The starting design was a nanobody (VHH) of 119 residues, modelled against a largely helical face of YhjD, a protein from Bacillales. All structures and outcomes described here are computational predictions, and none has been checked by experiment.

Target sequence: MTRIPEHDRNMIEKAIYLPMVITIFNLDLAVIEKSSFKLKKPYQELVEEALRIVQQELTVVRSFLRKENIKVSEMKRDKDFTMYSFIYKGFEEHHNYFNPRLRNKTEELLAYYLVKRLYEQ

Starting design: QLQLQESGPGLVKPSETLSLTCTVSGGSISNGLYIWGWIRQPPGKGLEWIGHIWYTGITDYEPSLENRVTISVDTSKNQFSLKLSSVTAADTAVYYCAREDLLDTYDHRGQGTLVTVSS

Structure prediction before any mutation:
């Protein structure tokens, strides 16, 4: 990226993906609550801890973007693509994301926050 | 239907602590999709973000206020609160509690309450 440094681009992309992760975890908690699991609490606690961690990371990401005066907005969405606007230090970039790619990355992040983060220390 | 209502003293003396409570009705504060925020509008000025809290207790504050502000949540009462310490006349404003969605927009806001800092 010639205009946006890699670190800042990574934070912008987290601002796109982390809300998707939060949405899915919150939906999953509702599913677990109404489910036929014999003992629900350990599964609920696993998802709730992951949710808390993602909320903390999104808070940090949004604080960074606010301090750097960076804005990320969804412009439009159809069945194949979602377009985002990145406003960075007076420059506006439009980025069109392939929706299956967004879904695959989100699933990768779900796995990370549920389990894989515990093995990276 | 979701409603947010501010409550607290409308008059606070300089150097004291401004304390407000937002009561949420028609919906649960324990919802991971939303963030519970405080904003204010000083006389003749635009809206200023104060900070917000997730129901899990995670907070973020406006940097210029973070040394004086505490936002907390009581999920058992379906409430969240604002404490702003060491107030001056510059803190006179209409204070609003609000719900933020994941698109970083406020989709519900209270009616607002005027807090005047005066000796």
């Amino acid at each position: 990226m010639t205009r946006i440094p890699e670190h800042d681009r990574n934070m912008i992309e987290k601002a796109i993906y982390l809300p998707m992760v939060i949405t899915i975890f919150n939906l999953d908690l509702a599913v677990i609550e109404k489910s036929s699991f014999k003992l629900k609490k350990p599964y609920q606690e696993l998802v709730e801890e992951a949710l808390r961690i993602v909320q903390q990371e999104l808070t940090v990401v949004r604080s960074f973007l606010r301090k750097e005066n960076i804005k990320v907005s969804e412009m439009k969405r159809d069945k194949d693509f979602t377009m985002y606007s990145f406003i960075y230090k007076g420059f506006e970039e439009h980025h069109n994301y392939f929706n299956p790619r967004l879904r695959n990355k989100t699933e990768e992040l779900l796995a990370y926050y549920l389990v894989k983060r515990l093995y990276e220390q | 239907q979701l409603q947010l209502q501010e409550s607290g003293p409308g008059l606070v003396k300089p150097s004291e602590t401004l304390s407000l409570t937002c009561t949420v009705s028609g919906g649960s504060i324990s919802n991971g999709l939303y963030i519970w925020g405080w904003i204010r509008q000083p006389p003749g000025k635009g809206l200023e973000w104060i900070g917000h809290i997730w129901y899990t207790g995670i907070t973020d504050y406006e940097p210029s206020l973070e040394n004086r502000v505490t936002i907390s949540v009581d999920t058992s009462k379906n409430q969240f609160s604002l404490k702003l310490s060491s107030v001056t006349a510059a803190d006179t404003a209409v204070y609003y509690c609000a719900r933020e969605d994941l698109l970083d927009t406020y989709d519900h806001r209270g009616q607002g309450t005027l807090v005047t800092v005066s000796s």

Residues are numbered sequentially along each chain, without an antibody numbering scheme. All three binding loops (CDRs) reached the target. In CDR1, the backbone of G32 hydrogen-bonded to target N26, and L33 rested against target T23 and N26. In CDR2, W54 lay across target I22, Q55 and L58 and hydrogen-bonded to target T59. Binder T56 met target R52 and hydrogen-bonded to target Q55, while binder I58 covered both of those residues and target Q56. Binder D60 sat against target T59 and formed a salt bridge with target R66, which also touched W49 of the nanobody framework. In CDR3, L102 nestled against target P19 and I22, with a backbone hydrogen bond to target R62.

Each trial introduced mutations into the best design so far, called the template, and was compared with it.

## Trial 1: W54T, Y55M, L102N

The mutations W54T, Y55M and L102N reduced predicted binding. The variant had no reliable pose, so only the old contacts offered clues. Threonine is too small to span the surface that W54 covered, and asparagine is a polar substitute for a leucine that faced nonpolar target P19 and I22. Binder Y55 had only grazed target L51.

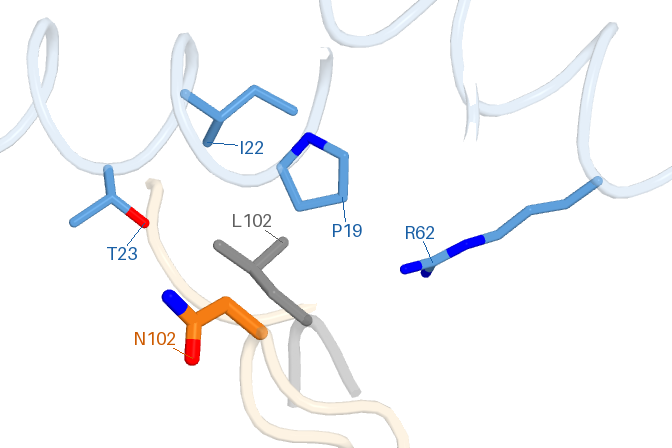
L102N overlaid on the template pose near target P19, I22, T23 and R62, with the old side chain gray, the new one orange and target residues blue. Each close-up shows one of several predicted models, with close polar atoms joined by dashes; a bond that most other predictions lack is treated as absent in the text.

## Trial 2: W54F, D60Y

W54F with D60Y was predicted to weaken binding. Phenylalanine lacks the ring NH that tryptophan can offer to target T59, and tyrosine lacks the negative charge that paired with target R66. Either loss could have mattered, though the new contacts were uncertain.

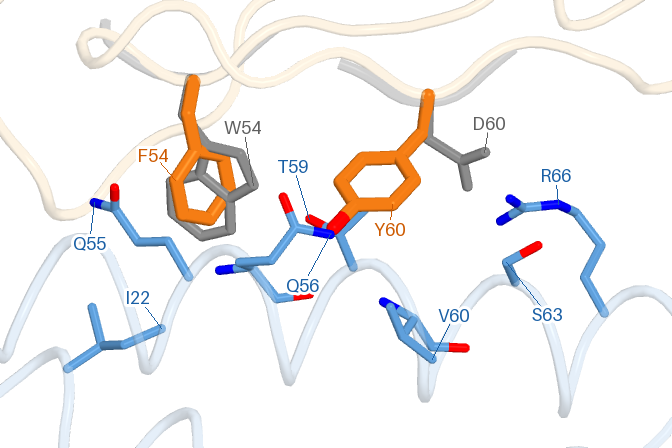
W54F and D60Y overlaid on the template pose near target I22, Q55, T59 and R66.

## Trial 3: L33H, D60N

Combining L33H and D60N was expected to hurt binding, and no dependable pose emerged. Asparagine keeps roughly the shape of aspartate but cannot form a salt bridge with target R66. Histidine, more polar than leucine, may also have fitted less well against target T23 and N26.

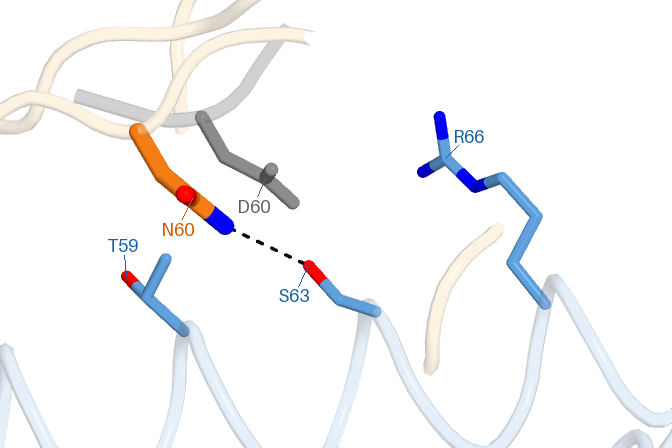
D60N beside target T59, S63 and R66.

## Trial 4: G32Y, I58H

Predicted binding fell with G32Y and I58H. The variant could not be placed with confidence. A bulky ring at binder position 32 might have disturbed the backbone hydrogen bond to target N26, and histidine might have been a poor replacement for isoleucine along target R52, Q55 and Q56.

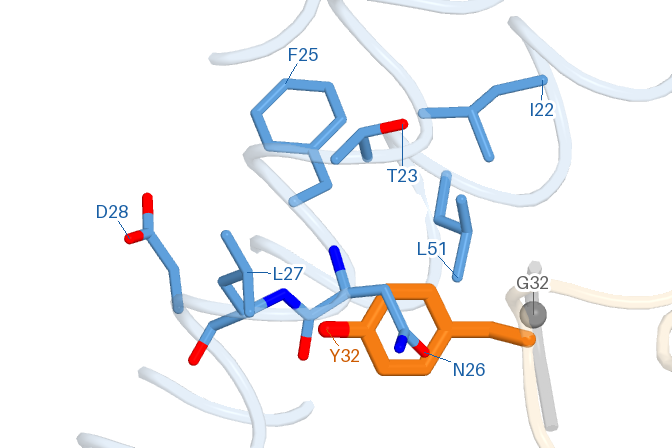
G32Y overlaid on the template pose near target I22, F25, N26 and L51.

## Trial 5: L33F, W54Y, Y55D

Together, L33F, W54Y and Y55D lowered predicted binding. They enlarged the side chain facing target T23 and N26, reshaped the ring that bonded to target T59, and introduced a charge near nonpolar target L51. Without a trustworthy pose, each remained only a possible cause.

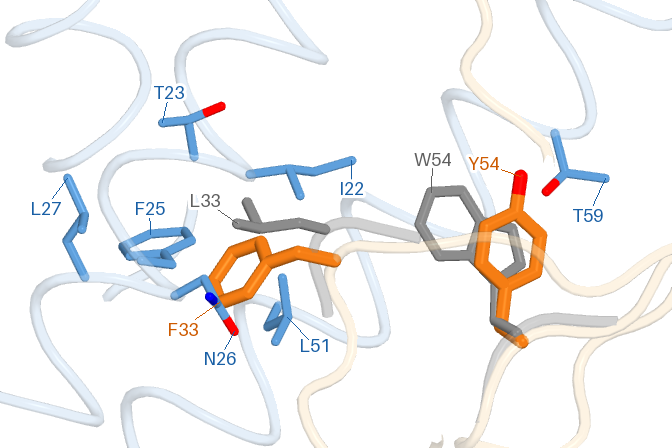
L33F and W54Y overlaid on the template pose near target I22, T23, N26 and T59.

## Trial 6: I58L, L102M

I58L and L102M were predicted to weaken binding. Both preserved hydrophobic character, so a change of shape along target R52, Q55 and Q56, or against target P19 and I22, may have been enough. The pose was too uncertain to tell.

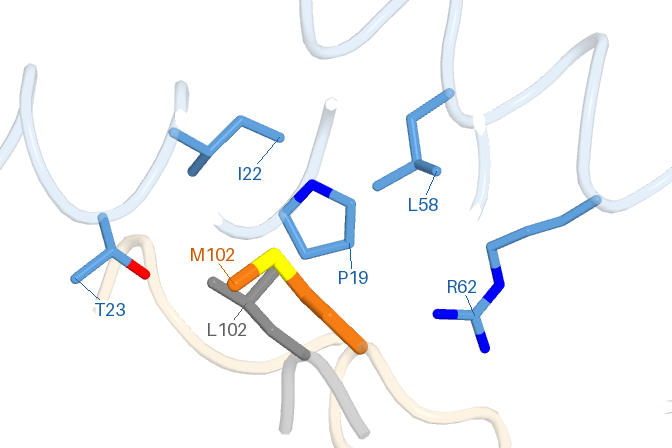
L102M among target P19, I22, T23, L58 and R62.

## Trial 7: L33N, L102V

With L33N and L102V, predicted binding was reduced and the pose was unresolved. Valine is shorter than leucine and may not have reached target P19 and I22, while asparagine offers less nonpolar surface to target T23 and N26.

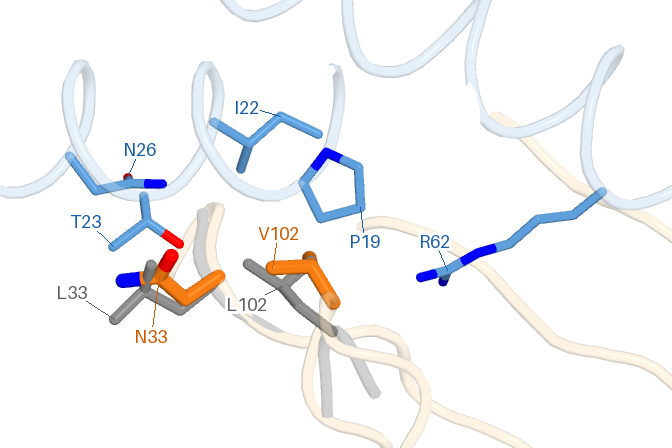
L102V and L33N with target P19, I22, T23, N26 and R62.

## Trial 8: W54Y, I58S, D60Y

The set W54Y, I58S and D60Y was expected to hurt binding. The original side chains had all gripped the helical stretch from target R52 to R66. No convincing pose was obtained, but less packing surface and the loss of a negative charge were plausible costs.

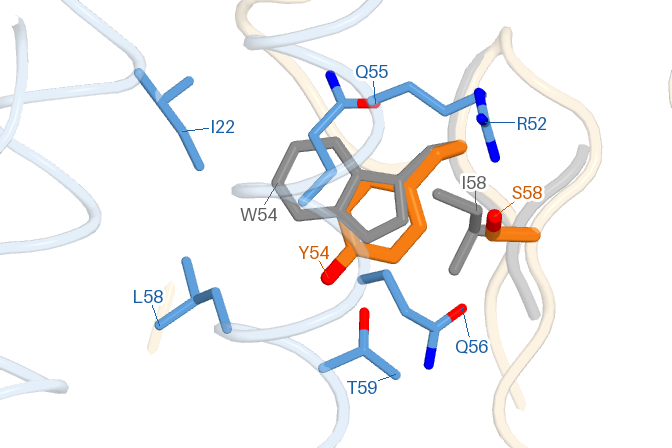
W54Y and I58S overlaid on the template pose near target R52, Q55, Q56 and T59.

## Trial 9: G32L, L33N

G32L paired with L33N reduced predicted binding, leaving the starting design as the template. Both original residues had contacted target N26, so changing them together may have unsettled CDR1. The variant's own contacts could not be established.

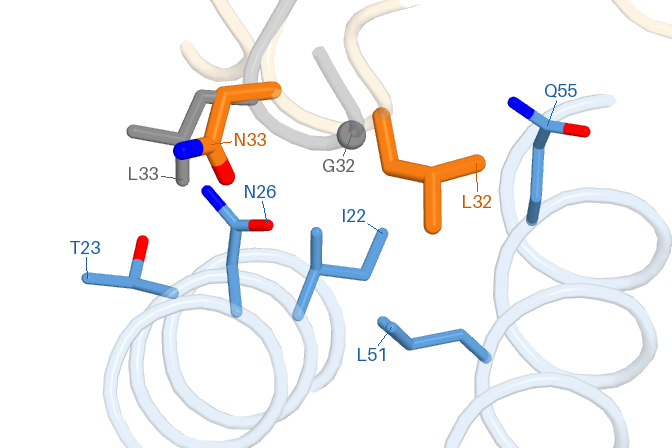
L33N and G32L near target I22, T23, N26, L51 and Q55.

## Trial 10: D104G, T105D

D104G and T105D improved predicted binding. In effect, they moved a negative charge one step along CDR3. Binder D104 had only brushed target R62, as did the glycine that replaced it. Binder T105 had made no consistent contact, whereas D105 formed a salt bridge with target K71. That pairing was the likeliest source of the gain, although glycine may also have helped the loop adjust. Both mutations entered the template.

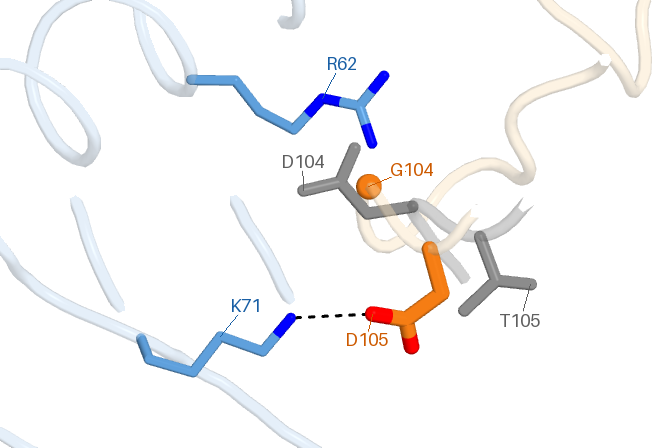
D104G and T105D with target R62 and K71.

## Trial 11: Y55F, L102P

Y55F with L102P was predicted to weaken binding greatly, and neither was kept. Binder Y55 had only skimmed target Q55, but L102 had engaged target P19 and I22 through its side chain and target R62 through its backbone. Proline shortens the side chain's reach and constrains the backbone, making it the stronger suspect, though there was no reliable pose to confirm this.

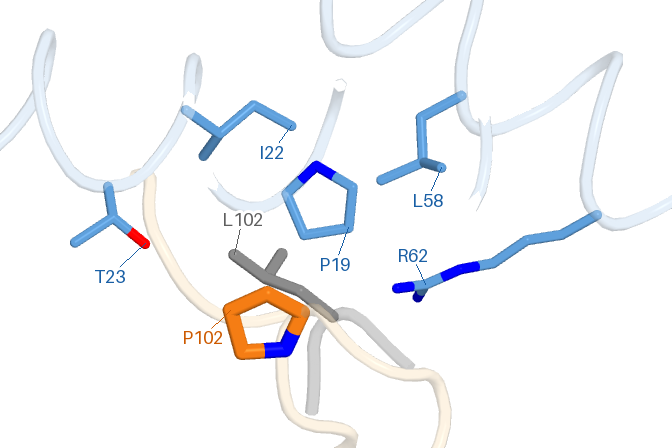
L102P among target P19, I22, T23, L58 and R62.

## Trial 12: G32N, T56L, I58L

G32N, T56L and I58L brought a large improvement in predicted binding. Where glycine had offered only a backbone bond to target N26, binder N32 hydrogen-bonded to target N26 and R52, packed against target N26 and L51, and bonded through its backbone to target Q55. A compact amide can both donate and accept hydrogen bonds, which probably suited this mostly polar patch better than the tyrosine or leucine tried earlier.

Binder L56 leaned on target R52 and gave up the threonine's hydrogen bond to target Q55. Binder L58 kept only the contact with target Q56. Elsewhere, binder L33 traded target T23 for I22, binder W54 lost target I22, binder D60 gained a hydrogen bond to target S63, and binder L102 reached target L58.

The contacts pointed toward G32N, but no variant isolated it. I58L had also appeared in trial 6 with the opposite outcome, a reminder that a combination says little about any one member. All three mutations were carried forward.

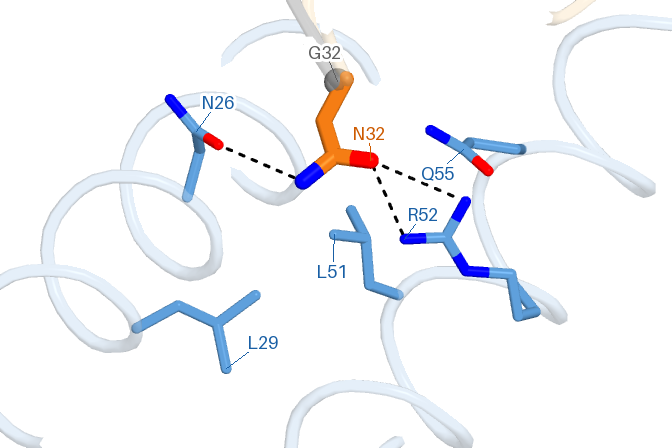
G32N among target N26, L29, L51, R52 and Q55.

## Trial 13: L56T, T59F

The binder mutations L56T and T59F were expected to help binding, and both joined the template. The restored threonine lay against target R52 as leucine had, suggesting that leucine was not essential there. Binder F59, like the threonine before it, made only glancing contact with target T59. These local contacts did not explain the gain. It may have been indirect, since binder Y55 acquired a hydrogen bond to target R52 and binder L58 added packing against target Q55.

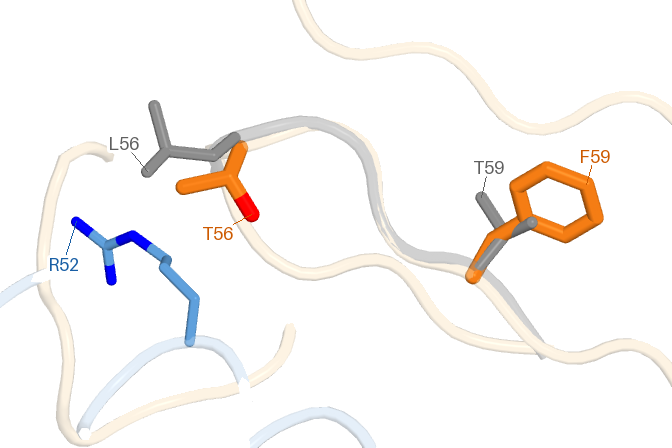
Binder mutations L56T and T59F, shown with target R52.

## Trial 14: W54F, F59T

Predicted binding dropped sharply with W54F and F59T, so the template was retained. Binder F54 still touched target Q55 but lost the packing on target L58 and the hydrogen bond to target T59. The pose shifted, breaking the hydrogen bonds from binder N32 to target R52 and Q55 and from binder Y55 to target R52. Binder position 59 stayed at the margin of the interface. Tryptophan thus appeared to anchor its neighbours, although undoing T59F could also have contributed.

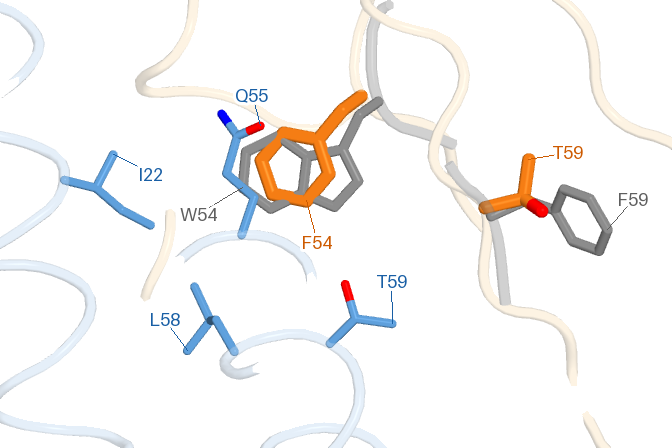
W54F and F59T with target I22, Q55, L58 and T59.

## Trial 15: N32P, L103F, Y106F

N32P, L103F and Y106F greatly reduced predicted binding and were discarded. The pose was uncertain, but proline has neither an amide side chain nor a backbone NH, and probably could not sustain the network with target N26, R52 and Q55. A bulkier residue at binder position 103 might also have disturbed its backbone bond to target R62. Binder Y106 had made no lasting contact.

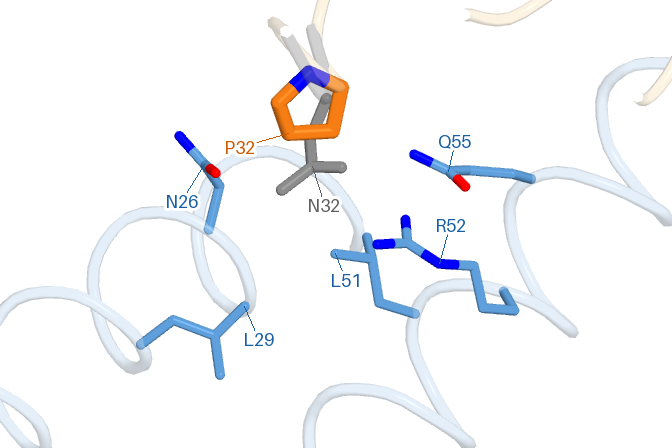
N32P overlaid on the template pose near target N26, L51, R52 and Q55.

## Trial 16: L102F, L103N

L102F and L103N were expected to hurt binding severely and were not adopted. Binder L102 had fitted among target P19, I22 and L58, where a rigid aromatic ring may have been too large. Changing its neighbour could also have moved the backbone away from target R62. No clear pose was available to separate these possibilities.

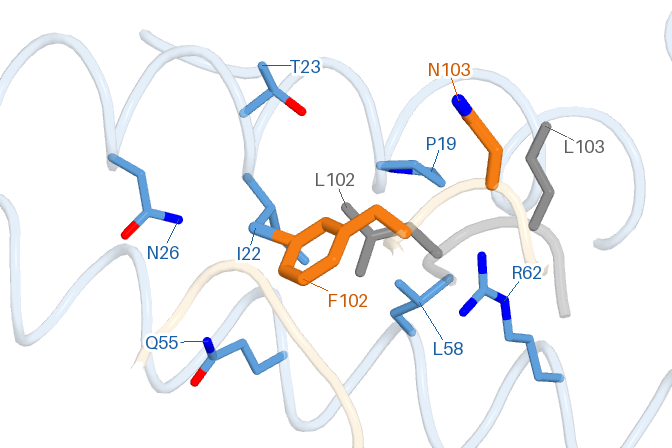
L102F and L103N near target P19, I22, L58 and R62.

## Trial 17: L33S, L103F

L33S with L103F was predicted to weaken binding substantially, and the template stood. Serine would offer little of the packing that leucine had made with target I22 and N26, although the variant could not be positioned reliably. L103F had also featured in the large loss of trial 15, but it was never tried alone.

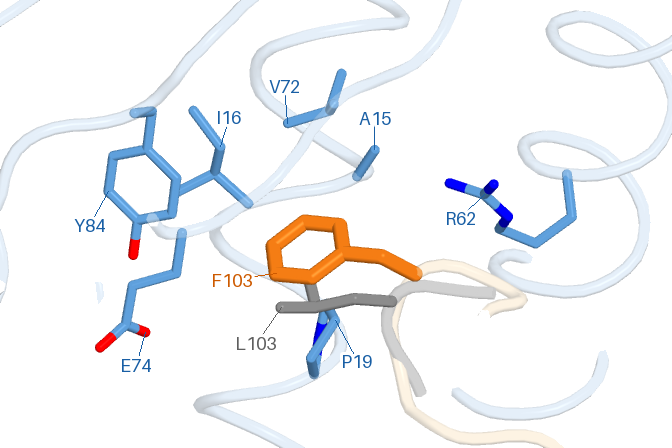
L103F overlaid on the template pose near target A15, P19, R62, V72 and E74.

## The resulting design and what the target favors

The best design was the one from trial 13, with predicted binding far stronger than that of the start. It carried G32N, I58L, T59F, D104G and T105D, and its interface was modelled with confidence.

Final design: QLQLQESGPGLVKPSETLSLTCTVSGGSISNNLYIWGWIRQPPGKGLEWIGHIWYTGLFDYEPSLENRVTISVDTSKNQFSLKLSSVTAADTAVYYCAREDLLGDYDHRGQGTLVTVSS

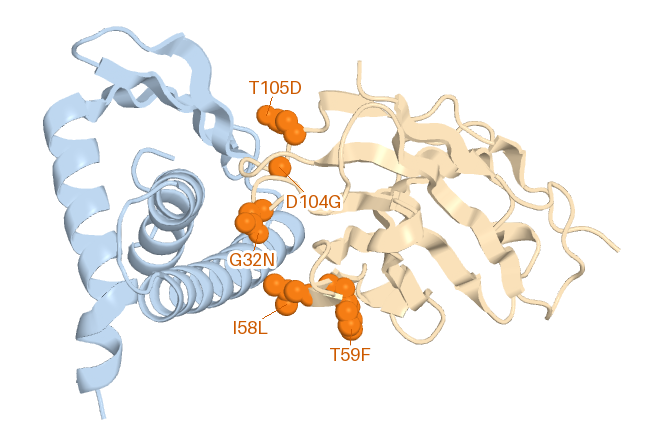
The whole final complex, with the target pale blue, the binder pale orange and the side chains that differ from the start as orange spheres.

The predictions favored a binder that combined closely fitted hydrophobic side chains with hydrogen bonds and well-placed negative charges. At binder position 54 they favored tryptophan, which could both cover target Q55 and L58 and bond to target T59. Leucine was preferred at binder position 102, against target P19, I22 and L58, and at position 33, against target I22 and N26. The polar patch of target N26, R52 and Q55 was best matched by a small amide at binder position 32, supported by binder Y55, T56 and L58. Aspartates at binder positions 60 and 105 complemented target R66 and K71, while the CDR3 backbone held target R62.

The predictions disfavored combinations that shrank binder W54, removed the charge at position 60, replaced the leucines at 33, 102 or 103, or put tyrosine, leucine or proline at 32. Even chemically similar replacements at binder positions 54 and 102 accompanied losses, suggesting that shape mattered as well as hydrophobicity. Because every trial changed more than one residue, these preferences for individual positions remain inferences.